User: This minibinder covers a patch of strands, with a neighbouring helix and loops, on a DUF493 domain-containing protein from Helicobacter.

Target: MQEIEGKPQIDYPTQWEYRIIGKDKKELEEIVKGIFPSSYTLKDGNTSHGGKFVSIVVSTEVASEEERNELFAKLKNHPHISMVL

Starting binder: DEEEEEIMEYKKLIKLLDELAKKYPDSEIADFAKTVYRILRRNPMTVEQLRSIYKSMKKMAKEYDEN

Co-folded model of the target and the binder:
């Protein structure tokens, strides 16, 4: 793990990825559609086990740290999303 | 001071994630912990975000045990 080196600089706007974990892939896709305004891409989150959880990866352009963190919070607070990375 | 308290909590949360992964060593929980470590190497997270991830993984582990 990299150490926290004070204030890492990210230049905005930037592409950002969220890994979203839940129970049903189609439901996750619908949740993302409702939270992200329009411009995003989806791909499968490479889970190697046929376990209880599925994941997808959402990529979108974020204009600021505030927007990046706000989208994280909206996803995290959704009752059918088990975890956001 | 506040900065040192955040660094200490961040390190504690990392240790707690490691302990959780060791408790479930051949499971989806361990796989998710590896993914968290990989993401943290390249992407900054706040203490609040890391705390949320740990809480989520504990909840997922409980669901795993109940089946």
């Amino acid at each position: 793990m990299q150490e926290i080196e004070g204030k890492p600089q990210i230049d905005y706007p930037t592409q950002w990825e969220y890994r979203i974990i839940g129970k049903d892939k189609k439901e996750l896709e619908e949740i993302v559609k409702g939270i992200f305004p329009s411009s995003y891409t989806l791909k499968d989150g490479n889970t190697s086990h046929g376990g209880k959880f599925v994941s997808i990866v959402v990529s979108t352009e974020v204009a600021s740290e505030e927007e990046r963190n706000e989208l994280f919070a909206k996803l995290k607070n959704h009752p059918h999303i088990s975890m956001v990375l | 001071d506040e900065e040192e308290e955040e660094i200490m909590e961040y390190k504690k949360l990392i240790k707690l994630l490691d302990e959780l992964a060791k408790k479930y060593p051949d499971s989806e929980i361990a796989d998710f912990a590896k993914t968290v470590y990989r993401i943290l190497r390249r992407n900054p997270m706040t203490v609040e975000q890391l705390r949320s991830i740990y809480k989520s993984m504990k909840k997922m582990a409980k669901e795993y045990d109940e089946n």

What does it touch?

Expert: The binder's second and third helices lie across the target's hydrophobic Ile21, Phe53, Phe72, Met83 and Leu85, with polar contacts around them. All structures and outcomes here are computed, and none is measured.

User: The first trial changes binder Glu28 to Gln. The glutamate, in the second helix, hydrogen-bonds to the backbone of target Lys52 and Phe53.

Expert: It scores level with the start, which remains the running best. Gln keeps both bonds and rests against target Gly50, Gly51 and Phe53, suggesting the charge is dispensable.

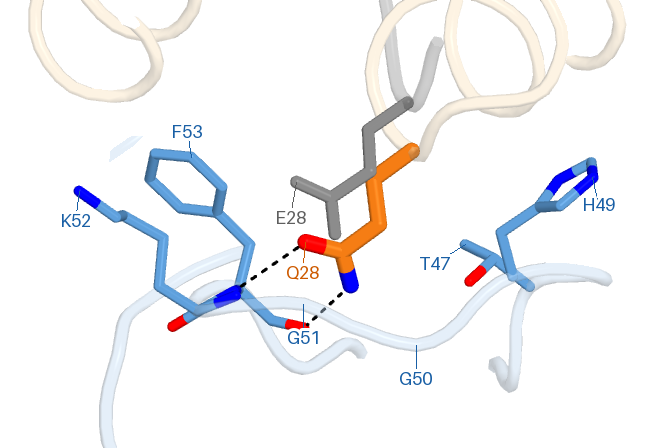
Glu28 to Gln is shown by target Gly50 through Phe53, with the old side chain gray, the new orange and the target blue. The close-ups each come from a single predicted structure, whose polar contacts are dashed; a bond that most other predictions lack is treated as absent in the text.

User: What about Ile7 to Lys, at a first-helix position without lasting target contact?

Expert: The predicted effect is neutral, so Ile stays. Lys finds no partner either, which probably explains it.

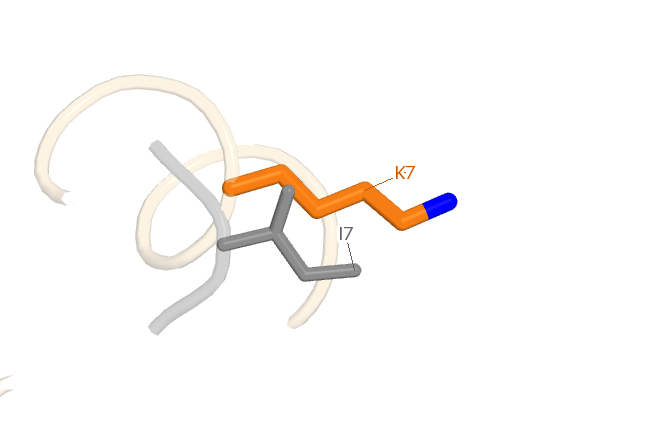
Ile7 to Lys appears with no target residue nearby.

User: And Val36 to Leu? This second-helix valine touches target Leu85.

Expert: The modelled interface improves, making this the running best. Leu still meets Leu85, perhaps fitting more snugly. Elsewhere, binder Asp31 and Pro44 gain hydrogen bonds to target Ser48 and Arg68, so the benefit may be indirect.

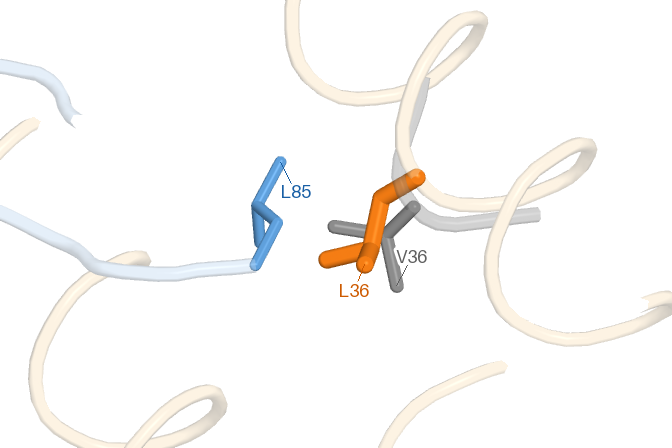
Val36 to Leu is drawn beside target Leu85.

User: Asp31 to Phe? The aspartate, in the same helix, hydrogen-bonds to target Ser48 and His49.

Expert: The prediction hardly moves, and Asp is retained. Phe lies against target Asn46 and Ser48, so packing may offset the lost bonds.

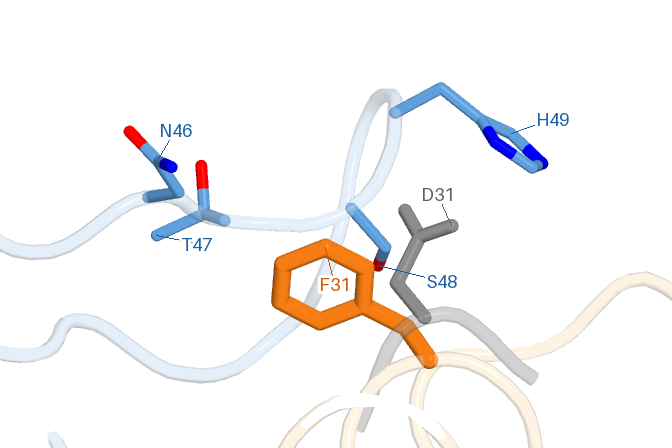
Asp31 to Phe appears with target Asn46 through His49.

User: Glu6 to Asp shortens a first-helix residue that forms a salt bridge with target Lys7.

Expert: It scores about the same, so Glu stays. Asp loses the bridge, which apparently contributes little.

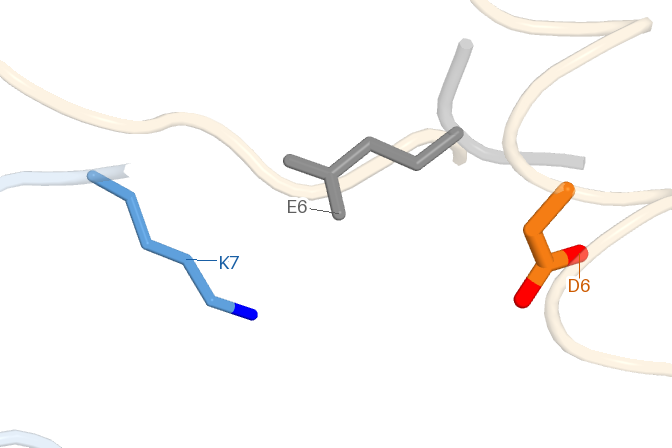
Glu6 to Asp is shown near target Lys7.

User: Now Glu6 to Thr with Glu63 to Arg. Glu6 pairs with target Lys7; Glu63, in the third helix, pairs with target Lys23 and makes a backbone hydrogen bond to Lys52.

Expert: The pair is expected to hurt and is dropped. Those bonds disappear, and Arg brings its positive charge against Lys23. Losing the Lys7 bridge is tolerated with Asp6, so suspicion falls on position 63, though neither mutation is isolated.

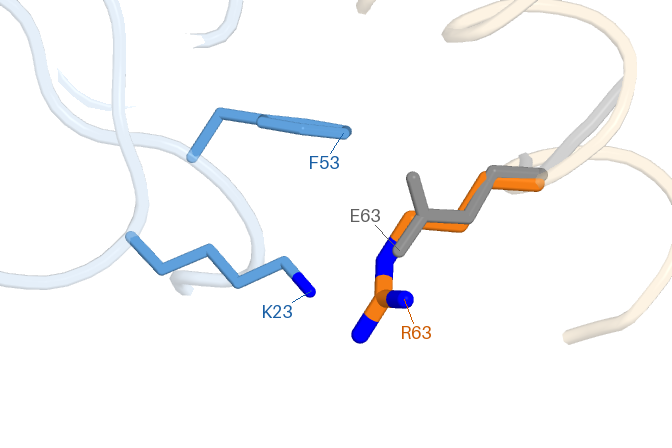
Glu63 to Arg appears with target Lys23 and Phe53.

User: Ile7 to Gln with Lys11 to Arg? Neither first-helix residue steadily touches the target.

Expert: The modelled interface holds level, and neither is adopted. Both replacements also lack steady contacts, the likely reason.

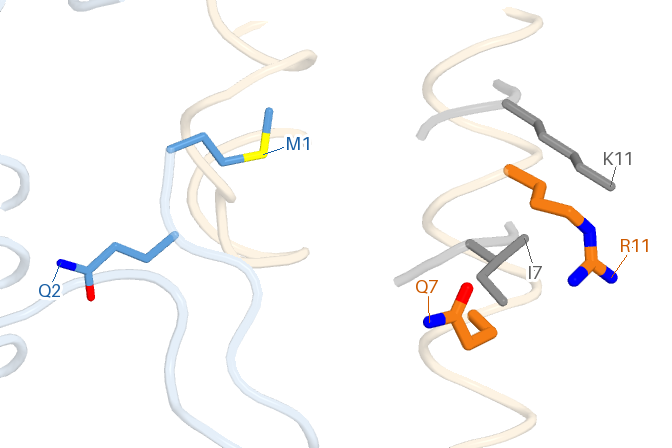
Ile7 to Gln and Lys11 to Arg appear with target Met1 and Gln2.

User: Thr46 to Leu? This loop threonine only grazes target Asn69.

Expert: The predicted effect is strongly negative, so Thr stays. Leu reaches target Leu85 and the binder shifts, separating its Phe32 from target Phe53 and its Thr35 from target Arg19. The new hydrophobic contact may pull the helices out of position.

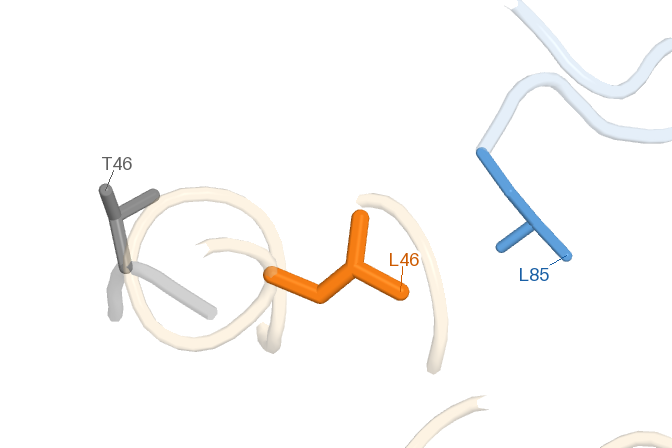
Thr46 to Leu is shown by target Leu85, with the old binder overlaid on the new pose.

User: Tyr10 to Lys? This first-helix tyrosine touches target Ile4 at the start, but nothing consistently in the running best.

Expert: This design is more likely to bind, by the model, and Lys10 is carried forward. Lys has no steady partner. Binder Asp31 trades a bond to target Ser48 for one to the His49 backbone, but the contacts don't explain the gain.

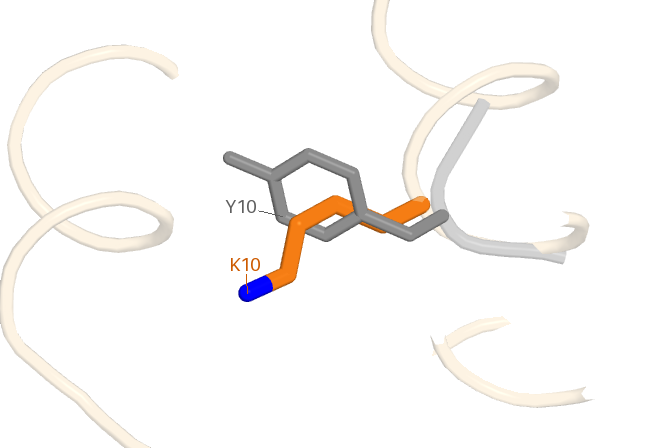
Tyr10 to Lys appears with no target residue nearby.

User: Phe32 to Leu with Asn43 to Lys? Phe32, in the second helix, touches target Ile21, Thr47 and Phe53; Asn43, in the following loop, touches target Trp16.

Expert: It scores below the running best and is discarded. Leu keeps Ile21 and gains target Met83 but loses Thr47 and Phe53. Lys keeps Trp16 and bonds to the backbone of target Glu17. The missing ring may matter, though this trial cannot separate the two.

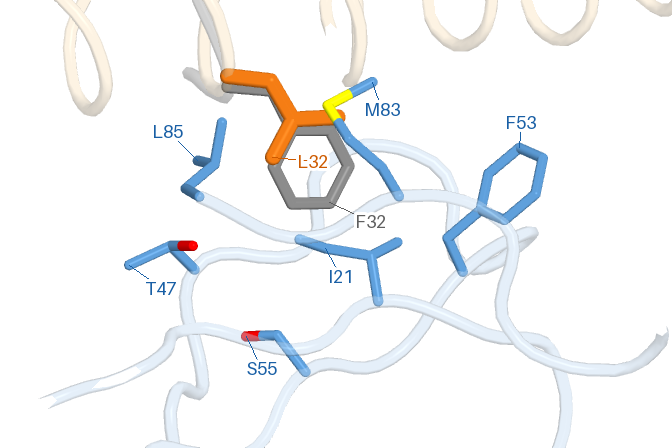
Phe32 to Leu is drawn among target Ile21, Thr47, Phe53 and Met83.

User: And Asn43 to Leu alone, at that Trp16 contact?

Expert: The modelled interface deteriorates sharply, so Asn remains. Leu touches target Ile10 and Trp16, while binder Pro44 loses Trp16. Asparagine may support a loop shape that leucine disfavors.

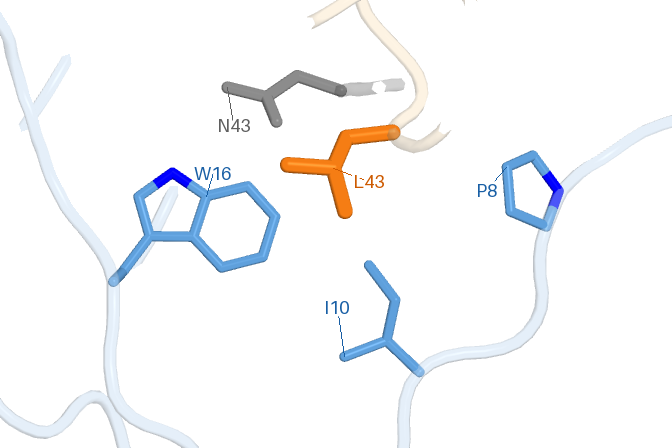
Asn43 to Leu appears with target Pro8, Ile10 and Trp16.

User: Met57 to Gly? This third-helix methionine rests on target Met83.

Expert: It is expected to hurt badly and is rejected. Gly scarcely reaches Met83. Removing the side chain probably leaves a cavity, and glycine tends to destabilize helices.

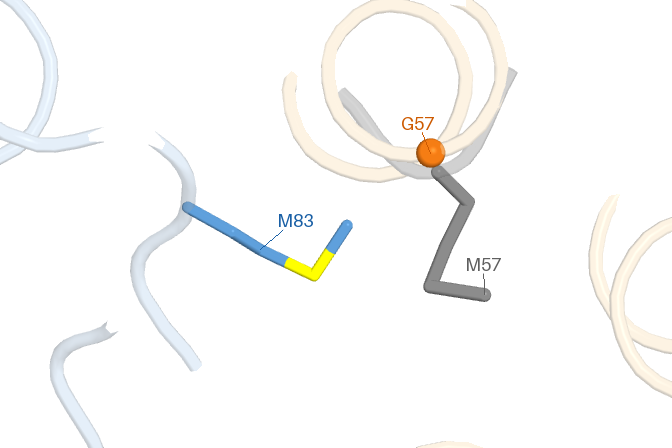
Met57 to Gly is shown beside target Met83.

User: What of Phe32 to Leu by itself, where the ring meets target Ile21, Thr47 and Phe53?

Expert: The predicted effect is negative, and Phe stays. Leu again touches only target Ile21 and Met83, and binder Glu28 loses its hold on Phe53. The larger aromatic ring seems to span this patch better.

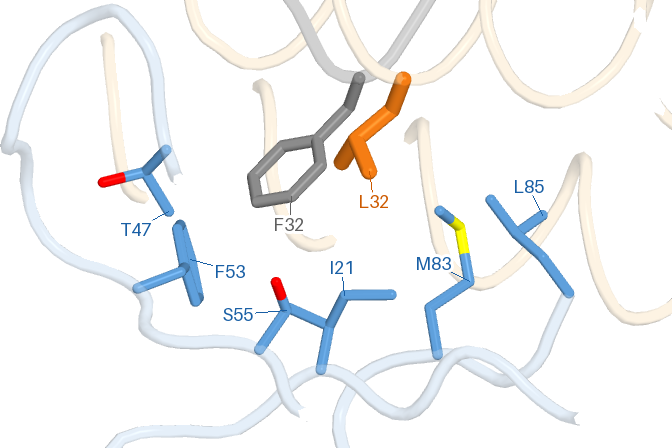
Phe32 to Leu appears with target Ile21, Thr47, Phe53 and Met83.

User: Leu36 to Thr with Met45 to Phe? Leu36 sits against target Leu85, which the loop residue Met45 only brushes.

Expert: Together they score above the running best, and both are kept. Thr retains Leu85, while Phe engages both Leu85 and target Phe72. The ring plausibly fills out this hydrophobic patch, but neither mutation can be credited alone.

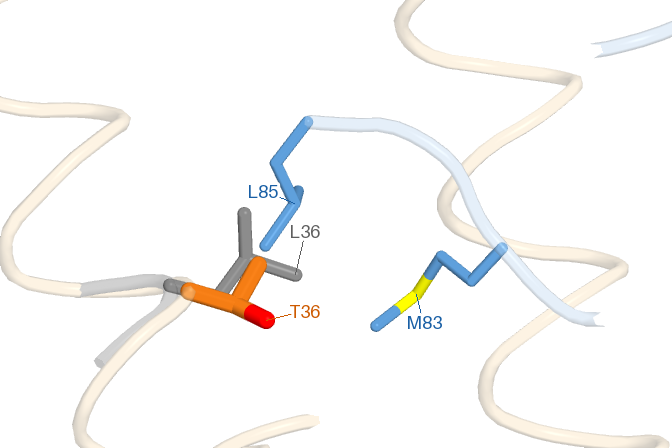
Leu36 to Thr is drawn with target Met83 and Leu85.

User: Asp18 to Asn with Glu28 to Gln? Asp18, in the first helix, has no steady partner; Glu28 touches target Gly51 and Phe53 besides making its two backbone bonds.

Expert: The prediction is essentially unchanged, so neither is kept. Asn stays free, and Gln adds target His49 and Gly50 while preserving the bonds, which seems sufficient.

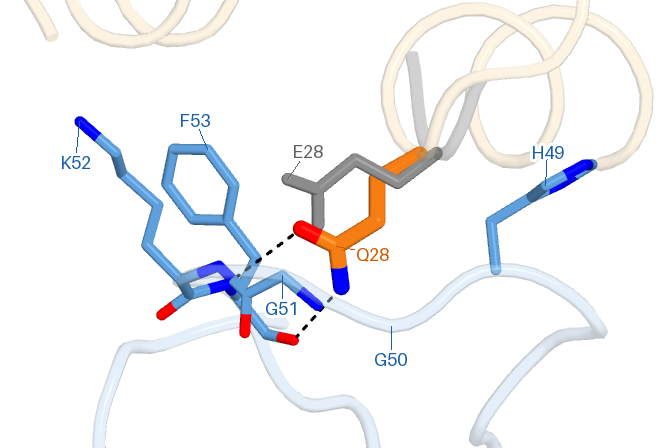
Glu28 to Gln appears with target His49 through Phe53.

User: Glu28 to Gln, on that same target loop, with Met60 to Val? Met60, in the third helix, touches target Ile21, Phe53, Ser82 and Met83.

Expert: The predicted effect is neutral, and the running best stands. Gln keeps its bonds, while Val holds only Phe53 and Ser82. Methionine's reach appears dispensable, at least in this pairing.

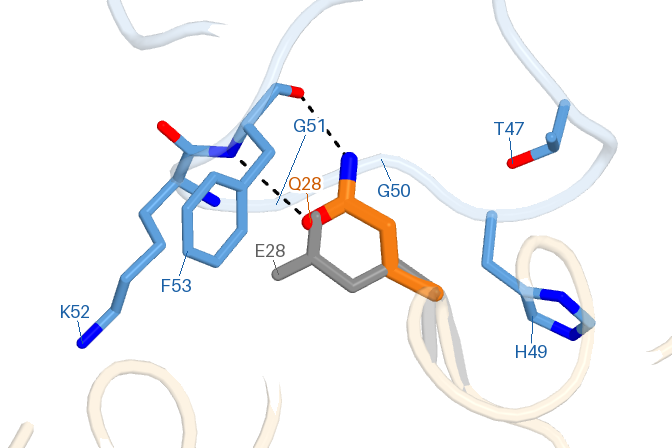
Glu28 to Gln is shown by target Gly51, Lys52 and Phe53.

User: Tyr64 to Trp? This third-helix tyrosine just skims target Lys52.

Expert: The design is far less likely to bind, by the model, so Tyr stays. Trp likewise only skims Lys52. Binder Glu6 and Asp31 lose contacts elsewhere, but nothing local explains so large a drop.

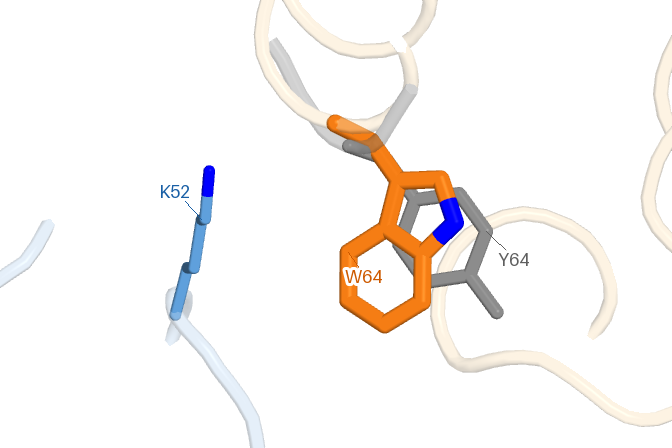
Tyr64 to Trp appears beside target Lys52.

User: Glu63 to Met, where the glutamate bonds to target Lys23 and Lys52?

Expert: It scores far below the running best and is dropped. Met lies against target Lys23 and Phe53 but makes neither bond. Arg loses them too, suggesting that packing cannot replace these polar contacts.

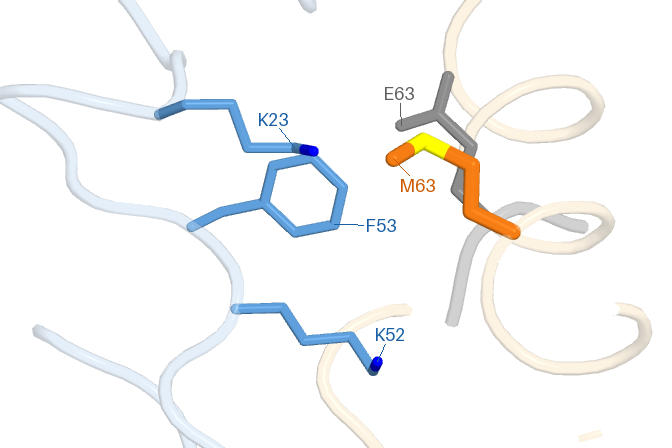
Glu63 to Met is drawn with target Lys23, Lys52 and Phe53.

User: Glu28 to Leu? The glutamate still touches target Gly51 and bonds to the Lys52 and Phe53 backbone.

Expert: The modelled interface deteriorates, and Glu remains. Leu touches only Phe53, and binder Asp31 loses target Thr47 and Ser48. Since Gln is tolerated, hydrogen bonding is probably what this position needs.

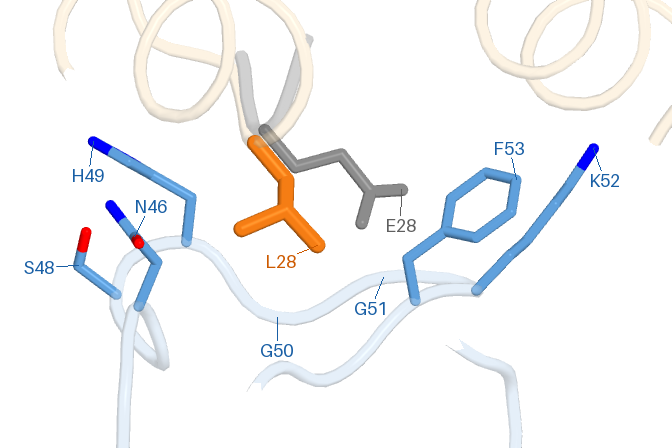
Glu28 to Leu appears with target Ser48 through Phe53.

User: Which design is best overall?

Expert: The one carrying Tyr10 to Lys, Val36 to Thr (by way of Leu) and Met45 to Phe. It scores far above the start, with a confidently predicted interface.

Final binder: DEEEEEIMEKKKLIKLLDELAKKYPDSEIADFAKTTYRILRRNPFTVEQLRSIYKSMKKMAKEYDEN

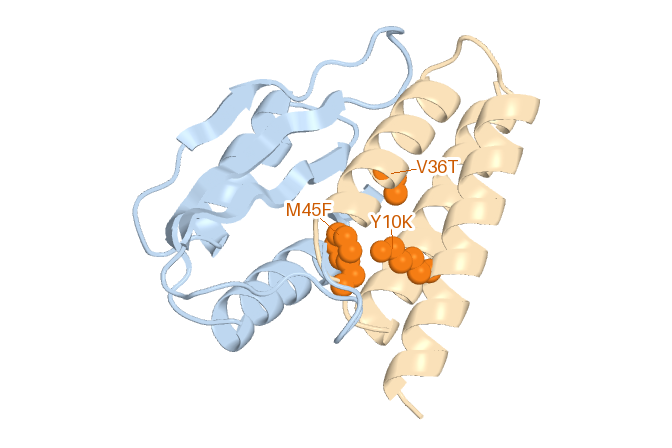
The final complex shows the target pale blue, the binder pale orange and the changed side chains as orange spheres.

User: What does this target want from a binder?

Expert: The predictions favor a hydrophobic centre: aromatic Phe32 against target Ile21 and Phe53, a substantial side chain like Met57 on target Met83, and Phe45, together with Thr36, over target Phe72 and Leu85. Around it, they favor Glu or Gln at binder position 28 for the target's loop backbone, and acidic Glu63 opposite target Lys23. They also prefer Lys at position 10, for unclear reasons.

They disfavor leucine at binder positions 28 and 32 or loop positions 43 and 46, glycine at 57, losing the acid at 63, and tryptophan at 64.